The target is an AbrB/MazE/SpoVT family DNA-binding domain-containing protein from Oceanobacillus.

Target sequence: MKCETITLPNKRDQLTNTGIICKLNKRMTITIPKKIRKRLSLMAGDEVAISMIAKSNELIIRKVIEDTLDNKMIINEKGAIRIPIELRRFLSLENGDLFLLNLKDHGPFISLKKLSK

Starting minibinder sequence: QFFFESSEDFLKAALQIEELLKEVLAGGEDGVVPIDPEKLLKIFKKKLPKNGKKKSYEEIFEEALKEYLNQ

Here is the predicted structure of the unmutated complex.
């Protein structure tokens, strides 16, 4: 008898967890690792849209390629993005908070999930 | 919620996580927390269910990461 039959997702977003932990600094910015920025074709000066999934304490970051009402921020020369104050309030962000970086669908966008504790 | 088809699928997922993590850590960037990928993977593999799989690999990975960070 087996209860170990497992159905993998049939979408391209499987196995996108990276184990990468990003740290929020005292200026309320998060640096996207260079390897990830290259994969997503993100450069300094690029505009990114930031949205939130409150249920999972997640920030979703994607390159702006069309009009959006989401908060928009600029990637600085060090690859860092400042988190909008509204989102910092909702997530109760503090200096040193840790985020797990995930890539979805071979990285068209970044998920940053706040780690508790 | 996803369940893996076999232990081979679990191992494939764990190896993909380790590879990307090692590439990122090689960059040595200030905003990235230095993690020992082999130690994290060891904890992750310990948490893989043997019977009655109820958790996604994402949930198992987050639990392993919390354990790693509390050491």
């Amino acid at each position: 008898m087996k209860c170990e039959t497992i159905t993998l997702p049939n979408k391209r977003d499987q196995l996108t967890n990276t184990g990468i932990i990003c740290k929020l600094n005292k200026r309320m910015t998060i640096t996207i690792p260079k390897k990830i920025r290259k994969r997503l074709s993100l450069m300094a000066g690029d505009e990114v849209a930031i949205s939130m999934i409150a249920k999972s304490n997640e920030l979703i970051i994607r390159k702006v390629i069309e009009d959006t009402l989401d908060n928009k921020m600029i990637i600085n020369e060090k690859g860092a993005i400042r988190i909008p104050i509204e989102l910092r309030r909702f997530l109760s962000l503090e200096n040193g908070d840790l985020f797990l970086l995930n890539l979805k669908d071979h990285g068209p966008f970044i998920s940053l999930k706040k780690l508790s504790k | 919620q996803f369940f893996f088809e076999s232990s081979e699928d679990f191992l494939k997922a764990a190896l993909q996580i380790e590879e990307l993590l090692k590439e990122v850590l090689a960059g040595g960037e200030d905003g990235v927390v230095p993690i020992d990928p082999e130690k994290l993977l060891k904890i992750f593999k310990k948490k893989l269910p043997k019977n009655g799989k109820k958790k996604s690999y994402e949930e198992i990975f987050e639990e392993a990461l919390k354990e790693y960070l509390n050491q």

All structures and effects described here rest on computational prediction, not on measurement.

The first candidate, with binder substitutions F2→D + E23→N + E29→Y, is expected to be a much weaker binder than the starting design, which remains the parent. In the parent, F2 rests against target P9 and E23 against target K35. Binder E29, in a loop, forms a salt bridge with target R37 and a hydrogen bond to the backbone of target K34. Tyrosine cannot supply that negative charge, but the candidate has no reliable placement, so the cause is uncertain.

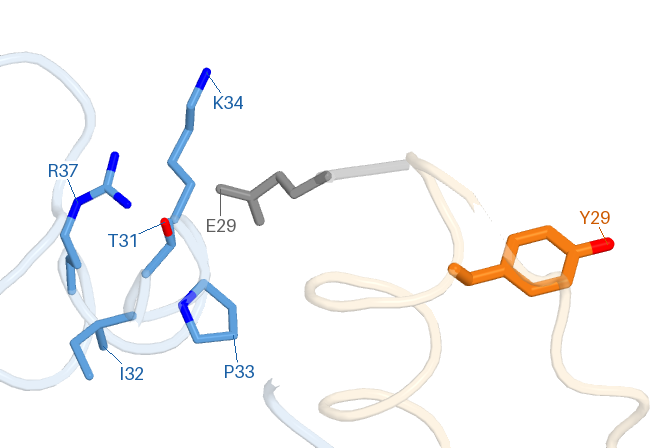
E29→Y is overlaid on the parent's pose, with the old side chain gray, the new one orange and target residues, including P33, K34 and R37, blue. In every panel, a dashed line is a polar contact in that particular model; only those that persist from model to model count as bonds in the text.

With A13→R, in the first helix, the modelled interaction gets stronger. Alanine sits against target L15, whereas arginine only grazes target L15 and T16. The binder shifts: its I17 gains contact with target T16 and its F61 with target T18, while some packing by binder L20, V24 and E62 is lost. The benefit may come from this repositioning more than from the arginine's own contacts. This candidate becomes the parent.

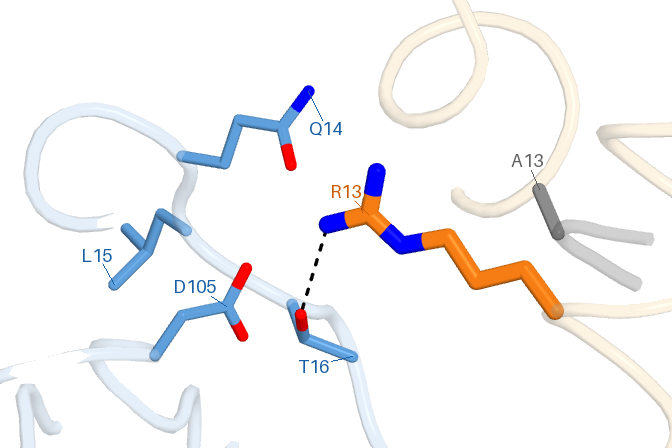
A13→R is shown with target Q14, L15, T16 and D105.

L20→Y + V32→H + E58→T makes the modelled interaction much weaker and is dropped. In the parent, L20 lies against target I36 and R39, V32 meets target P33, and E58 lightly touches target L15 and N17. No dependable arrangement emerges for the candidate. Larger, more polar rings may fit poorly where the two aliphatic side chains sit.

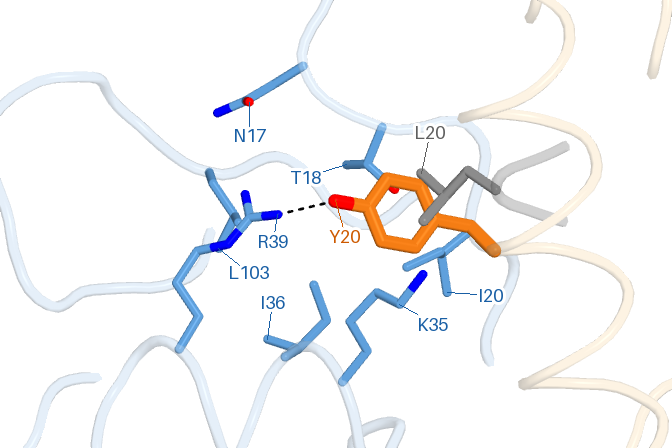
L20→Y is shown among target residues including T18, I36, R39 and L103.

F4→N + L20→A + E58→V is expected to give a far weaker binder, so the parent stays. Binder F4 has no consistent partner in this parent and E58 is marginal, which casts suspicion on trimming L20 away from target I36 and R39. That is only an inference, since the substitutions come together and the new complex cannot be placed with confidence.

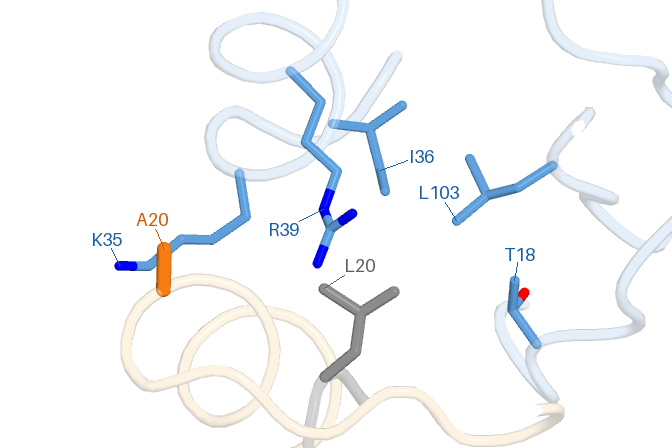
L20→A is overlaid on the parent's pose near target I36, R39 and L103.

E29→D leaves the modelled interaction essentially unchanged. Although shorter by one methylene group, aspartate keeps the salt bridge to target R37, the hydrogen bond to the target K34 backbone and the contact with target P33. Elsewhere, binder L20 loses its contact with target I36. Either acidic side chain seems to serve, and the parent keeps E29.

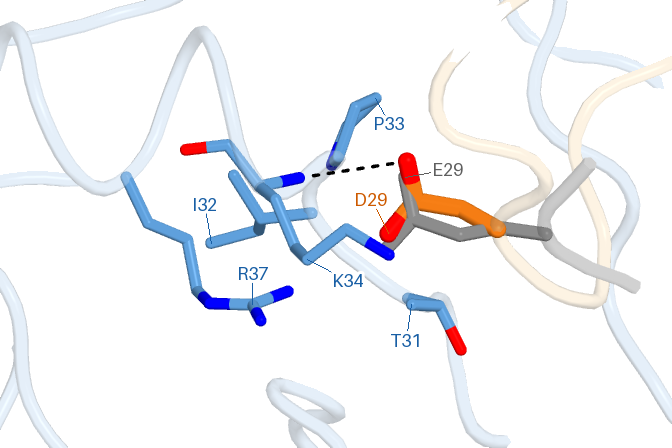
E29→D appears beside target P33, K34 and R37.

For E29→A + E58→R + F61→L, the modelled interaction gets much weaker, and none of the three is kept. Alanine removes the carboxylate that engages target K34 and R37. In the binder's third helix, leucine replaces a ring that lies across target N17, T18 and G19, and position 58 reverses its charge. Any of these could matter, and there is no trustworthy structure to help separate them.

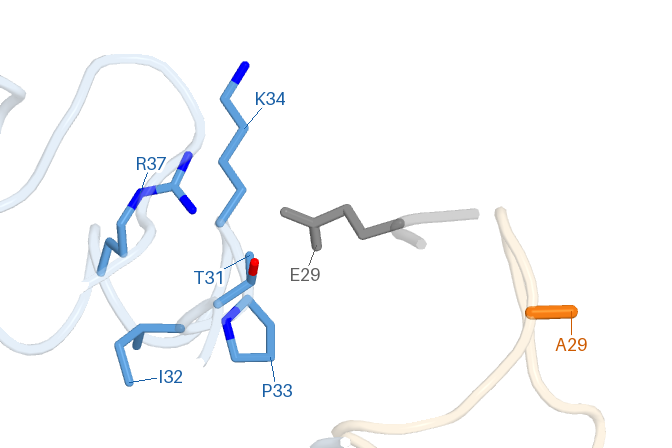
E29→A is superimposed on the parent's pose beside target P33, K34 and R37.

The candidate R13→M + E29→R + E58→K is expected to be a much weaker binder and is set aside. Its position on the target is unresolved. Binder R13 and E58 make only glancing contacts in the parent, so a plausible culprit is R29, which would bring a positive charge to target R37 in place of a salt bridge.

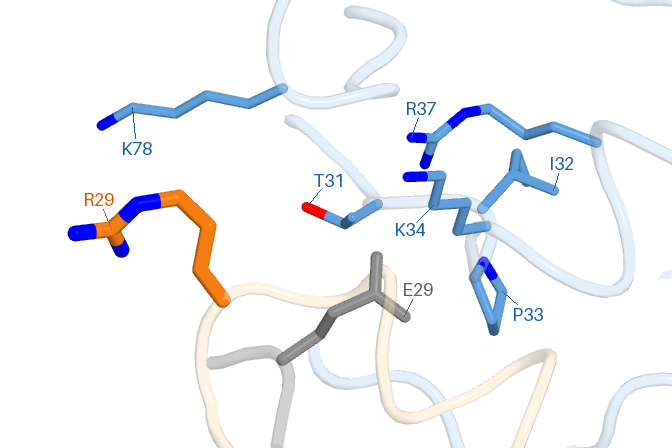
E29→R is overlaid on the parent's pose with target P33, K34, R37 and K78.

With G31→S, predicted binding stays about the same. This binder loop position forms a backbone-to-backbone hydrogen bond with target K23, which serine can also make. Binder D30 and V33 gain contacts with target K23, and binder V24 with target I36, but binder E29 loses its salt bridge to target R37. Gains and losses may cancel, and the parent retains glycine.

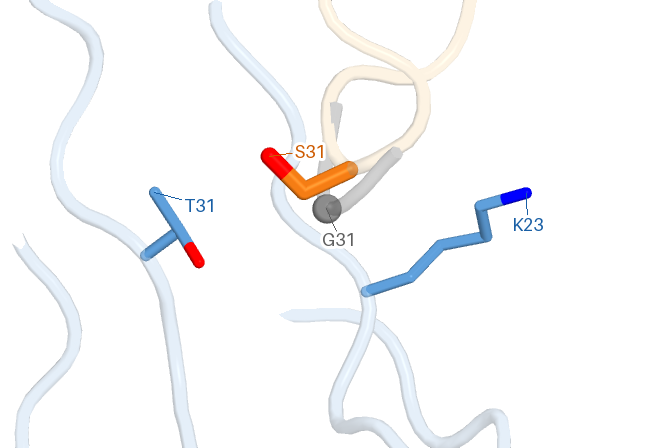
G31→S is shown with target K23 and T31.

R13→P + L20→A + E58→D greatly weakens the modelled interaction and is not carried forward. Binder P13 has no lasting contact, and A20 merely brushes target K35 instead of reaching I36 and R39. Binder D58 does hydrogen-bond to target N17, but the binder moves, its I17 and L21 losing contacts as its E18 and L25 gain others. Proline may disturb the first helix just as alanine shrinks its hydrophobic face.

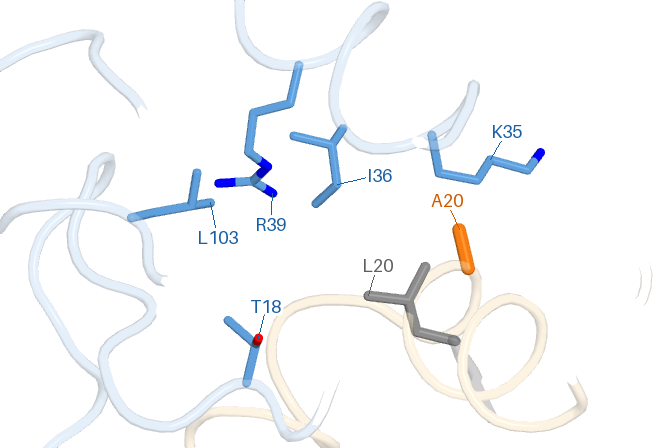
L20→A is shown with target T18, K35, I36, R39 and L103.

V24→Q + Y57→L is expected to produce a much weaker binder, leaving the parent in place. Binder V24 nestles among target I20, P33 and K35, while binder Y57 only skims target N17. A longer, polar glutamine probably suits the valine's largely nonpolar surroundings poorly, although the candidate's contacts are too uncertain to confirm this or to clear the leucine.

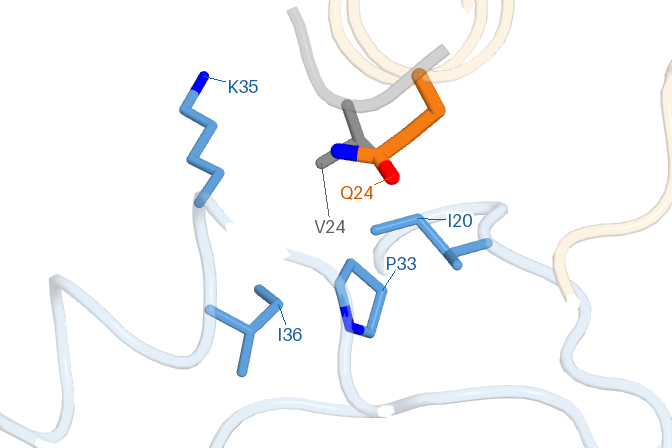
V24→Q is shown among target I20, P33, K35 and I36.

With L20→D + E62→S, the modelled interaction gets far weaker, and the pair is discarded. Aspartate gives up leucine's packing against target I36 and R39 for slight contact with target K35 and R39. Serine loses the salt bridge from binder E62 to target K113, and the binder shifts. Nearby positive residues apparently do not guarantee an acid a good partner, though either substitution could drive the decline.

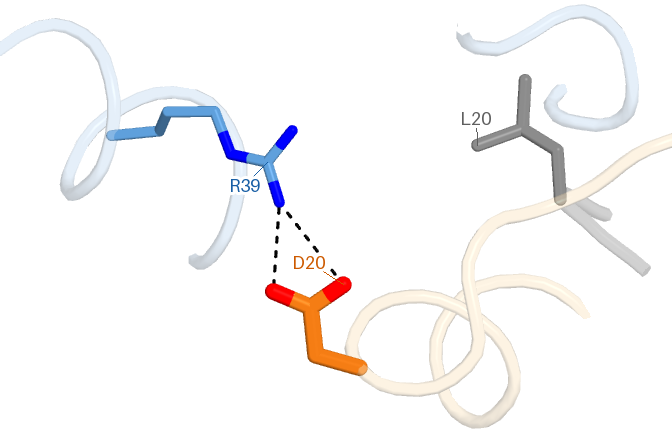
L20→D is shown near target R39, with the parent laid onto the candidate's pose.

E58→N + F61→Y is expected to give a stronger binder. Where glutamate made only light contact, asparagine hydrogen-bonds to the backbone of target L15 and N17. Tyrosine preserves the ring's packing across target N17, T18 and G19 and adds a hydrogen bond to the T18 backbone. Binder R13 also settles against target T16. Both new side chains can donate hydrogen bonds, which plausibly suits the exposed backbone of this target loop. They enter the new parent together, with the credit undivided.

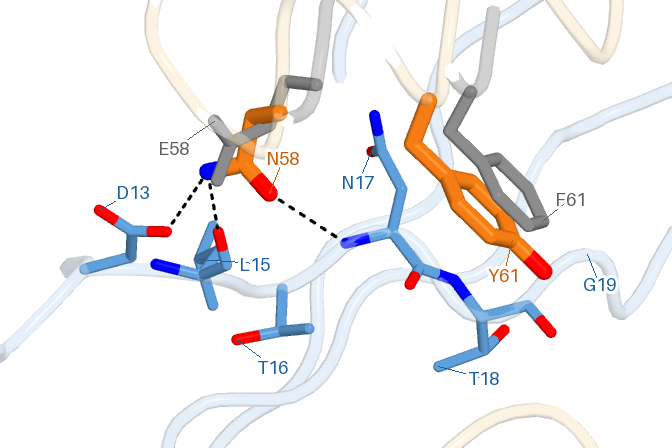
E58→N + F61→Y is shown along target L15, T16, N17, T18 and G19.

After V32→R, the modelled interaction is much weaker, so valine stays. Binder V32 lies against target P33, between binder G31 and V33, which pair with the backbone of a target strand. The candidate has no reliable bound structure, but here a single substitution is responsible. A long, charged side chain may spoil the compact contact with proline or unsettle the neighbouring backbone pairing.

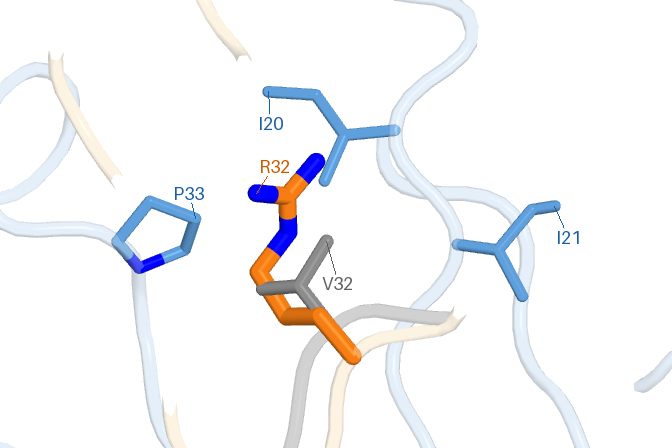
V32→R is shown beside target I20, I21 and P33.

L65→S makes the modelled interaction stronger and joins the parent. Leucine presses against target L100, which serine hardly reaches, so the local contact does not explain the gain. Along the same binder helix, however, E62, K66 and L69 gain packing against target K113, L115 and L98, respectively, while binder R13 and Y61 lose some against target T16 and T18. A smaller residue may let the third helix settle more favorably on the target's strands.

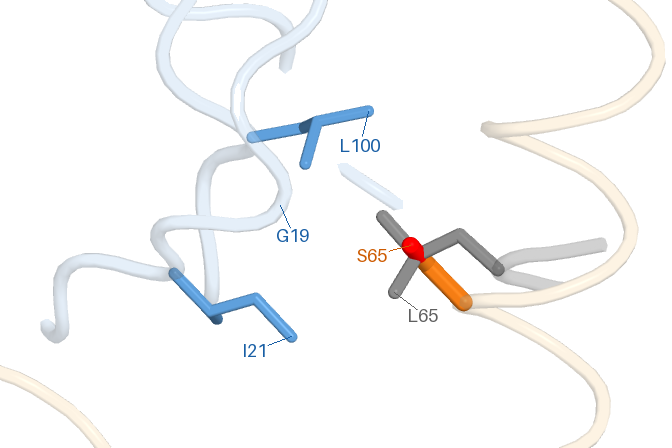
L65→S is shown with target G19, I21 and L100.

The candidate I17→V + K45→R + K53→A is expected to be a stronger binder and becomes the parent. Valine keeps isoleucine's contact with target T18, and binder positions 45 and 53 have no persistent target contact before or after. The visible gain lies at binder Y57, which now packs against target N17 and hydrogen-bonds to its backbone. The effect seems indirect and cannot be assigned to any one substitution.

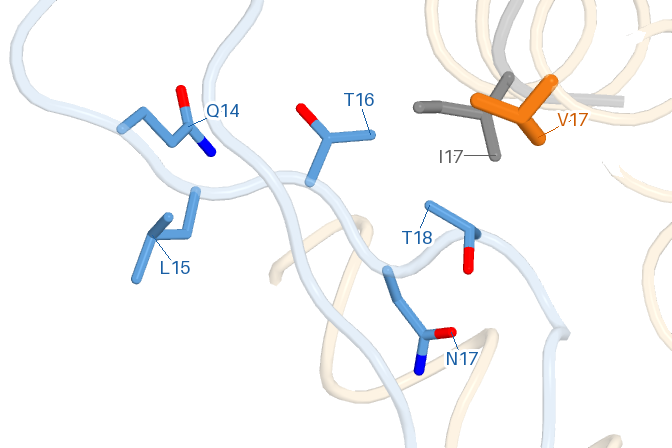
I17→V is shown alongside target Q14 through T18.

With F3→A + V24→I + V33→D, the modelled interaction gets much weaker, and the parent stands. Binder F3 only brushes target I6 through P9, whereas V24 fits among target I20, P33 and K35, and V33 both packs and pairs its backbone with target I21. Aspartate would put charge against that hydrophobic residue, and isoleucine might crowd the site at position 24. Without a dependable structure, both ideas remain tentative.

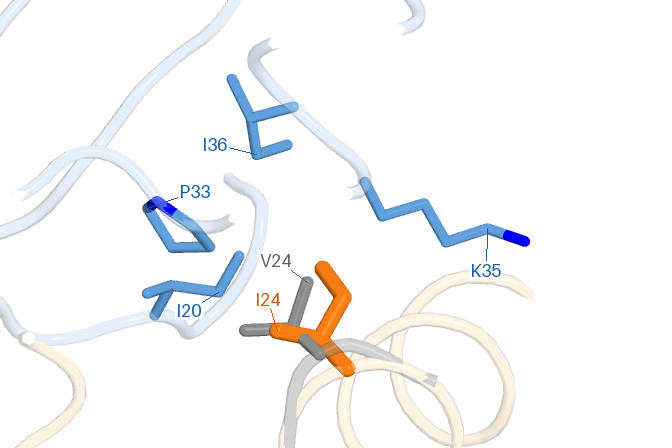
V24→I is shown among target I20, P33, K35 and I36.

The best design overall carries A13→R + I17→V + K45→R + K53→A + E58→N + F61→Y + L65→S. It is expected to be a much stronger binder than the starting design, and its interface is predicted with confidence.

Final sequence: QFFFESSEDFLKRALQVEELLKEVLAGGEDGVVPIDPEKLLKIFRKKLPKNGAKKSYNEIYEEASKEYLNQ

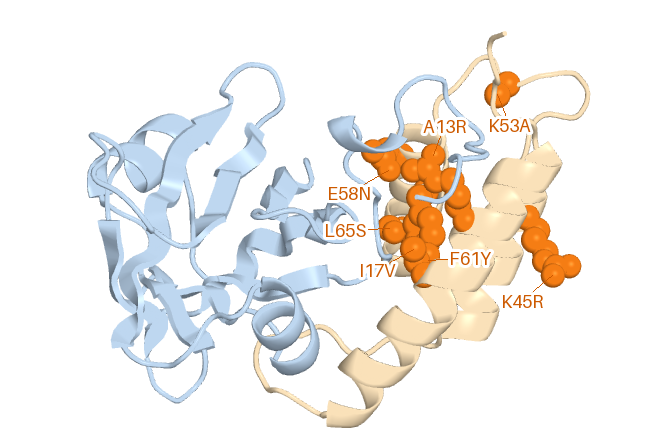
The whole final complex is shown with the target pale blue, the binder pale orange and the side chains that differ from the start as orange spheres.

Against this target, the predictions favor a first helix with an aliphatic face: binder V17, L20, L21 and V24 cover target T18, G19, I20, P33 and I36. Arginine is preferred to alanine at binder position 13, where it ends up hydrogen-bonded to target T16. Every candidate that replaces L20 or V24 is predicted to bind much more weakly, although each also carries other substitutions.

In the following binder loop, the predictions favor keeping the backbone pairing of positions 31 and 33 with target K23 and I21. Glycine or serine works at 31, and compact hydrophobic residues appear to suit 32 and 33. Binder position 29 accepts either glutamate or aspartate opposite target R37. Arginine at 32 is the clearest thing to avoid, while the case against losing the acid at 29 or adding one at 33 rests on combined substitutions.

On the third helix, the predictions favor binder Y57, N58 and Y61, which offer aromatic packing and neutral hydrogen-bonding groups to the target loop from L15 to G19. They also favor serine over leucine at binder position 65, in a setting where binder E62 keeps its salt bridge to target K113 and binder K66 and L69 lie against target L115 and L98.